A lone phenylalanine marks this site on Holliday junction resolvase, an enzyme that cuts four-way DNA junctions. It sits in a loop, alongside helices and strands rich in charged side chains. The binder is a nanobody, numbered sequentially along its chain. All structures and binding outcomes here are computed, not measured.

Target: MDRKNYDGPFFDDCIKVEVIFYMKAPKTLSKEPTQRSKDKTIQIYQNFVRELIWHAKKPDIDNLIKAVFDSISDAGYDRIQKSGIVWSDDNIVCDLRAKKKYSQNPRIKVRIEEIDR

Starting nanobody, the first lead: QVKLEESGGGLVQAGGSLRLSCAASERPSGRAAFAWFRQAPGAEREFVAVIEWRGGSTYYADSVKGRFTISRDNAKVTVYLQMNNLKREDTAVYFCAVFIIETRPGVIETDIYWGQGTQVTVSS

The two are predicted to dock like this:
């Protein structure tokens, strides 16, 4: 999408960025319980399905944040302006929150929002 | 849930051509963009090309402009990267990504799905 057809926001003042890394789970977590499973196993699986289980393994979250910012900055700022995701420079990210969790649906969710002054 | 499967990588001689494919497990709903990125050993991942899914608008990194073409097949839910006149510096793992995009006044929300990557090696 080129600049003339872009109708979403362009961010050039302070923004909040929230990133959730939804990581693929190992079989020990993603395997569906049976009727013979212990109650604790069932509870853990239910929490996994609700995306409530923290990912405390490699890769490190700071490396993931850098990769996302590079992707948004390269394809997102200059190139995603044509496709609808834009900001002017990483230095306007004034509030950054990141989480790393297991999910049945591995993906990266990014929310970009203006900060009111 | 969107899964991306890249294919078409391999060994090719400098000056040659290769076509990469990225098949999506389901059709994106709403606004979406598909992109190719690449990462050479010891380097940071870099943007290669992007195509807006519905409108078909494209954009390319300067290093590949004129040599690479991104395209889509709507029926197969597949995105292609045609790479011509390949150079040694094009050697990298190529990744497909899809950005599922929702915008509102003052807010952008994006789900990003990545493929596993496919190796492209350009020999002299």

The nanobody's CDR3 loop runs along a target strand, with backbone hydrogen bonds from binder positions 108, 110 and 112 to target Ile112, Val110 and Ile108, respectively. Mutations always refer to the binder.

## Design 1

Is predicted binding worse or better with I101L/R104N/Y113N?

Result: Much worse. In the current lead's CDR3, Ile101 rests on target Ile85, Arg104 faces the like charge of target Arg111, and Tyr113 hydrogen-bonds to target Asn105 while lying against target Arg107. The variant cannot be placed reliably, so its contacts are unknown.

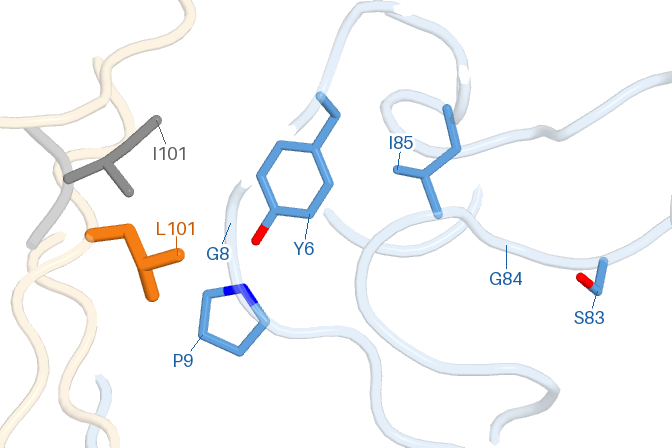
I101L near target Pro9 and Ile85, with the old side chain gray, the new one orange and target residues blue. Only one of the repeated predictions is pictured each time, with dashes for its possible hydrogen bonds; the text counts only contacts that most of the models share.

## Design 2

What does R31I/I108D/I112M do to predicted binding?

Result: It weakens binding sharply. CDR1 loses its salt bridge to target Asp7, and the binder shifts. Binder Asp108 and Met112 keep their backbone bonds, but Asp108 gives up isoleucine's contacts with target Pro9, Phe11 and Ile85. A charge probably suits that nonpolar patch poorly.

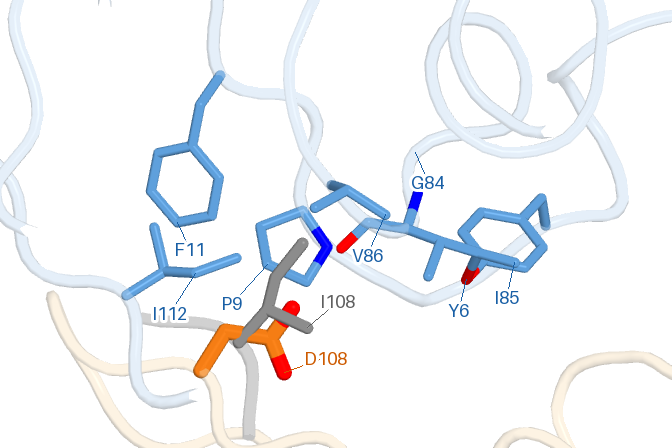
I108D near target Pro9, Phe11 and Ile85.

## Design 3

Should Y59R/Y113K be considered a predicted downgrade from the current lead?

Result: Yes, a large one, with no dependable binding arrangement. Both mutations replace a tyrosine with a positive charge beside positive target residues: Arg79 and Lys82 for CDR2 position 59, Arg107 for position 113. Repulsion is plausible.

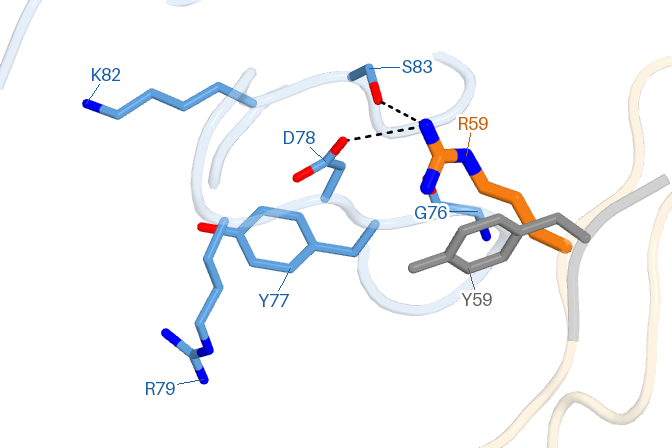
Y59R near target Arg79 and Lys82.

## Design 4

Does the model find binding worse or better with F99I/D111Y?

Result: Worse. Binder Asp111 forms salt bridges with target Arg107 and Lys109, whereas tyrosine only leans on the lysine, which may explain the decline. CDR3 position 99 loses its faint touch on target Ile85, and the shifted binder loses the hydrogen bond to target Asn105.

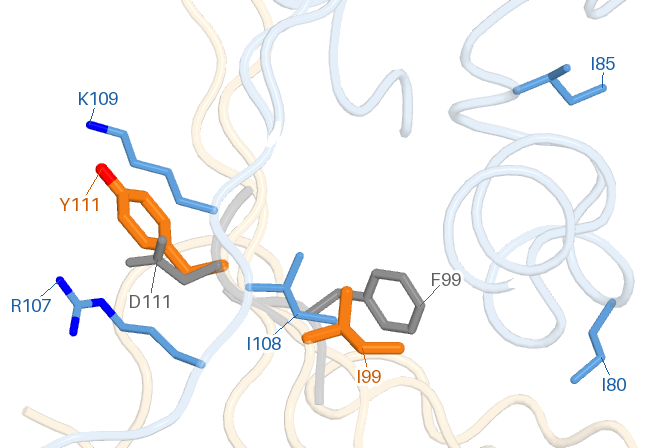
D111Y and F99I near target Ile85, Arg107 and Lys109.

## Design 5

What is G106H/E109I/T110W expected to do to binding?

Result: Nothing notable; binding holds steady. Binder His106 loses glycine's backbone bond to target Glu114, and Ile109 loses the salt bridge to target Arg111. Binder Trp110 keeps its backbone bond and reaches target Ile72, Ile80, Val110 and Ile112, perhaps offsetting those losses.

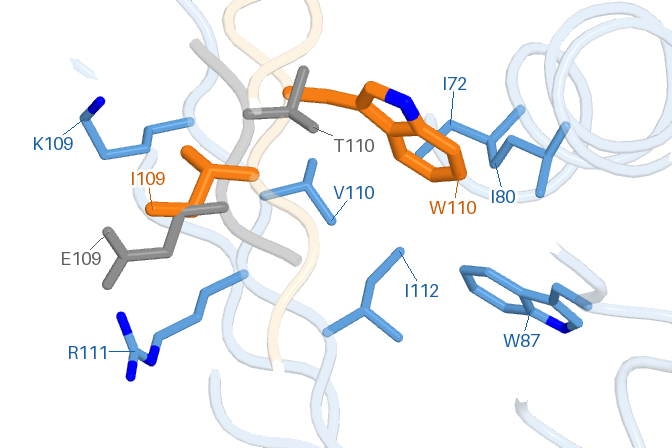
T110W and E109I near target Ile72, Ile80 and Arg111.

## Design 6

Is R31Y/E52V/V107Q a predicted downgrade?

Result: Yes. Binder Tyr31 trades the salt bridge with target Asp7 for contact with target Asn5 and Tyr6. CDR2's Val52 newly meets target Asp2, and binder Gln107 hydrogen-bonds to target Glu113. These gains apparently fall short, with the salt bridge to target Arg107 also gone.

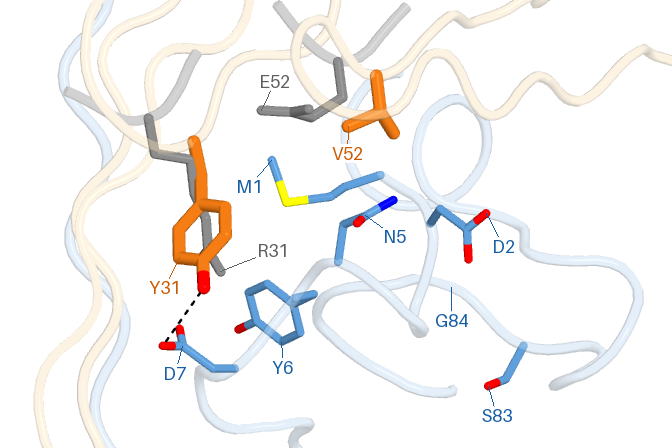
R31Y and E52V near target Asp2, Asn5, Tyr6 and Asp7.

## Design 7

Is computed binding worse or better with R104T/Y113T?

Result: Far worse. Binder Thr104 removes the like-charge pairing with target Arg111, but Thr113 only grazes target Pro106 and Arg107, without tyrosine's hydrogen bond. The binder moves and loses salt bridges to target Asp7 and Arg107. Threonine may be too short to anchor this end of CDR3.

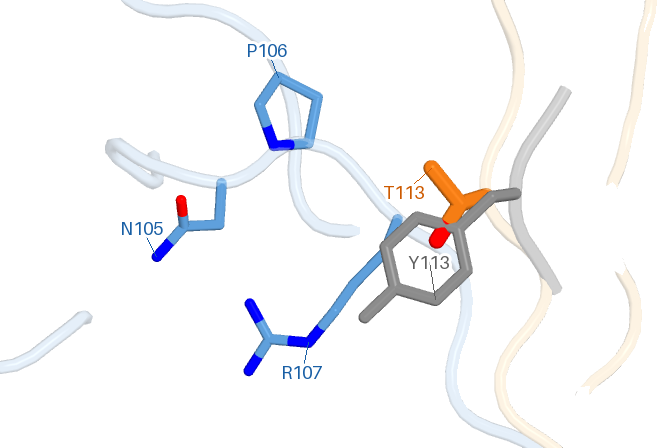
Y113T near target Asn105, Pro106 and Arg107.

## Design 8

What does Y59T/I101V do to modelled binding?

Result: Binding holds steady. Binder Thr59 replaces tyrosine's contacts with target Arg79 and Lys82 by a hydrogen bond to the lysine. Binder Val101 leaves target Ile85 and just brushes target Tyr77 and Gln81. Smaller side chains seem tolerable here.

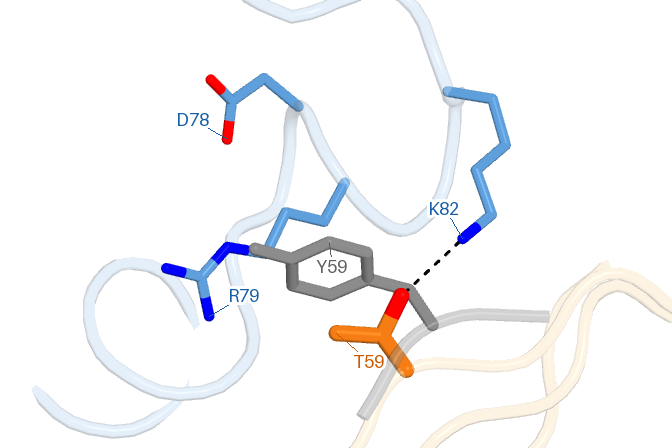
Y59T near target Arg79 and Lys82.

## Design 9

Should we expect E52M/E109L to be a downgrade?

Result: Yes, a predicted downgrade. Binder Met52 gains contact with target Lys82 and Ser83. Binder Leu109 still lies against target Arg111 but cannot pair with its charge, and the salt bridge to target Arg107 also disappears. Design 5 absorbed the loss of Glu109, so its cost may depend on the accompanying mutations.

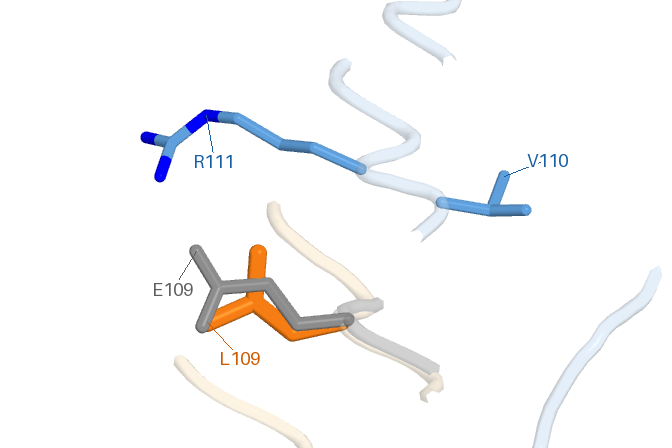
E109L near target Val110 and Arg111.

## Design 10

Is predicted binding worse or better with F99L/E109F/Y113H?

Result: Much worse, and no trustworthy complex emerges. Binder Phe99 had little contact to lose, but Glu109's salt bridge and Tyr113's ring are replaced together. Every design altering Tyr113 so far fares badly, although none alters it alone.

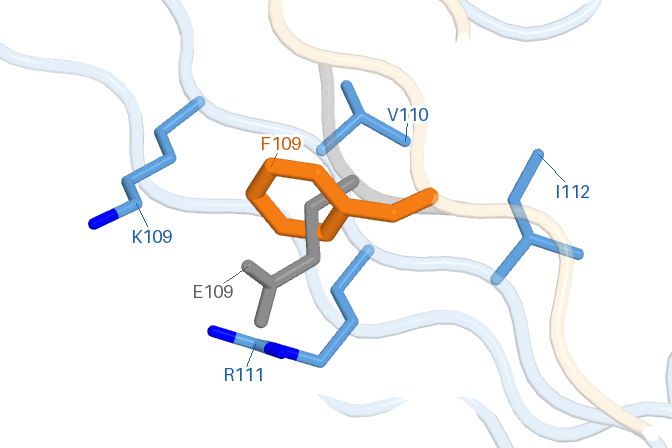
E109F near target Lys109 and Arg111.

## Design 11

What does I108T/T110V do to predicted binding?

Result: It strengthens binding, and this design becomes the current lead. Both CDR3 residues keep their backbone bonds while their side chains lose contact with the target. The binder shifts, gaining a hydrogen bond from framework Gln1 to target Asn105 but losing its bonds to target Arg107 and Glu114. The contacts do not readily explain the gain, though threonine and valine both suit strand geometry.

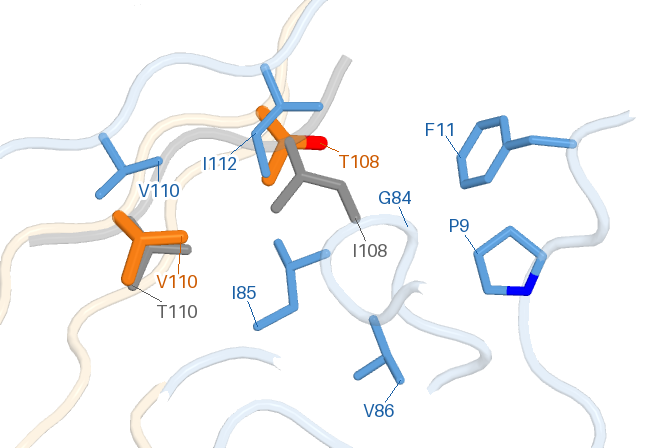
I108T and T110V near target Phe11, Ile85, Val110 and Ile112.

## Design 12

Does G55T/T108L count as a predicted downgrade from the current lead?

Result: Yes, despite added contacts. CDR2's Thr55 reaches target Asn5, where glycine had no steady partner, and binder Leu108 meets target Phe11, Val86 and Ile112. The binder shifts again. Leucine lacks threonine's branching next to the backbone and may suit the strand less well.

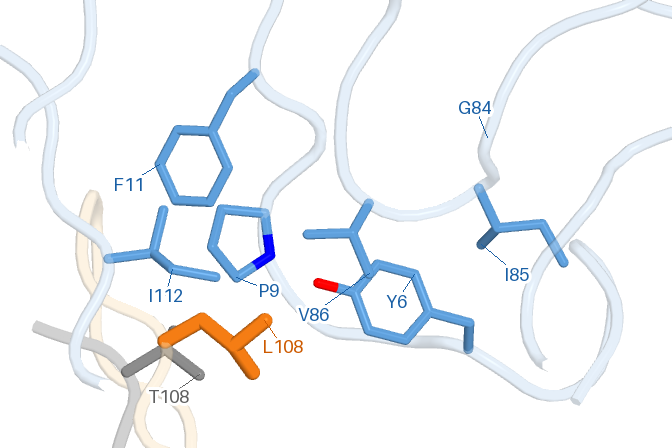
T108L near target Phe11, Val86 and Ile112.

## Design 13

Is modelled binding worse or better with R31P/E52D/G55S?

Result: Better; these mutations join I108T/T110V in the current lead. Binder Arg31, by now resting on target Gln81, becomes a proline against target Gly8. Binder Asp52 and Ser55 reach target Met1 and Asn5 from previously unengaged positions. CDR3 also gains contact with target Pro9, Val86 and Ile112. Compact side chains may let the target's amino-terminal segment settle closer.

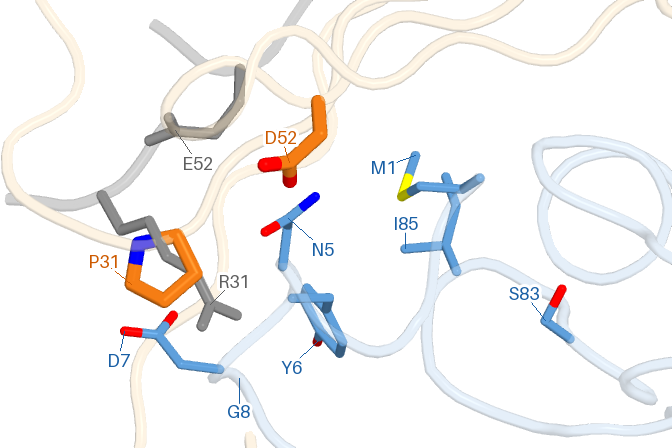
R31P and E52D near target Met1, Asp7 and Gly8.

## Design 14

What is the computed effect of I101L/G106K/I112W on binding?

Result: It weakens binding greatly. Binder Lys106 gains a backbone bond to target Glu114 and a salt bridge to target Asp116. However, binder Leu101 leaves target Pro9 and Val86, and Trp112 trades target Ile72 for Val68 and Ser71. Binder Phe37 and Phe99 lose contacts with that same helix, suggesting that tryptophan crowds it.

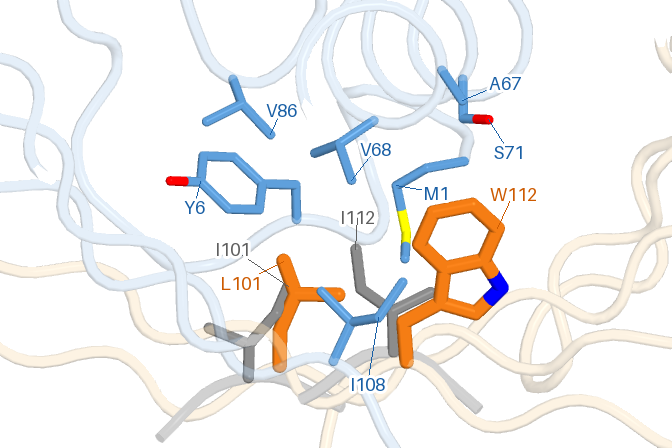
I112W and I101L near target Tyr6, Val68, Ser71 and Val86.

## Design 15

Should D52E/R104L/T108F be considered a predicted downgrade?

Result: Yes, a steep one. Binder Glu52 meets target Arg79 instead of Met1, and Leu104 finds no steady partner. Binder Phe108 keeps its backbone bond but loses the contacts Thr108 now makes with target Pro9 and Phe11. The ring may be too bulky, as neighbouring CDR3 contacts also disappear.

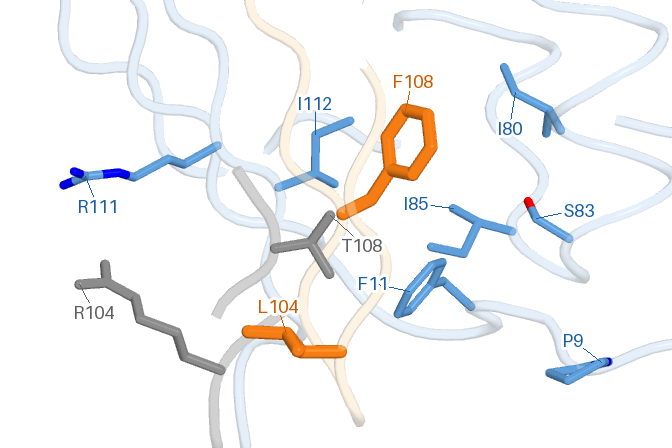
T108F and R104L near target Pro9, Phe11 and Arg111.

## What this target wants

The best design is Design 13, carrying R31P/E52D/G55S/I108T/T110V, with predicted binding far better than the start's and a confidently modelled interface.

Its sequence: QVKLEESGGGLVQAGGSLRLSCAASERPSGPAAFAWFRQAPGAEREFVAVIDWRSGSTYYADSVKGRFTISRDNAKVTVYLQMNNLKREDTAVYFCAVFIIETRPGVTEVDIYWGQGTQVTVSS

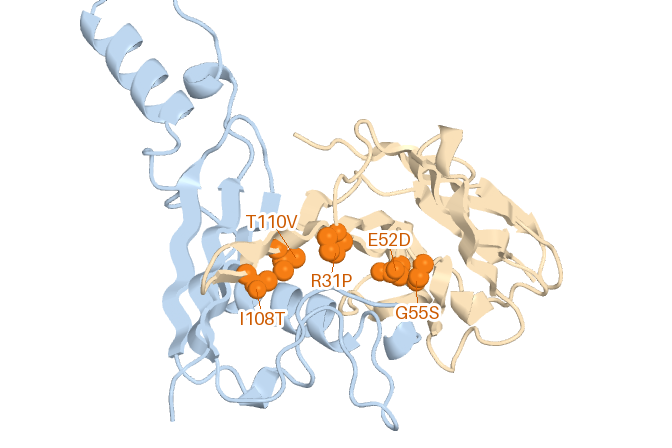
The whole final complex, with the target pale blue, the binder pale orange and side chains that differ from the start as orange spheres.

Mutations always came in groups, so single-position preferences are inferences. The predictions favor a CDR3 paired with the target strand through binder positions 108, 110 and 112, carrying compact, branched threonine, valine and isoleucine. Position 110 can also accommodate tryptophan. Binder Glu109 and Asp111 complement target Lys109 and Arg111, while Tyr113 holds the loop's end against target Asn105 and Arg107.

Around this core, the predictions favor small side chains at binder positions 31, 52 and 55, facing the target's amino terminus. They also favor retaining binder Phe37 and Phe99 against the target helix, and Ile101 against target Pro9 and Val86.

They argue against replacing binder Tyr113, placing charge or a ring at 108, adding bulk at 112, or aiming positive charges at the target's lysines and arginines. Extra contacts alone do not ensure better predicted binding.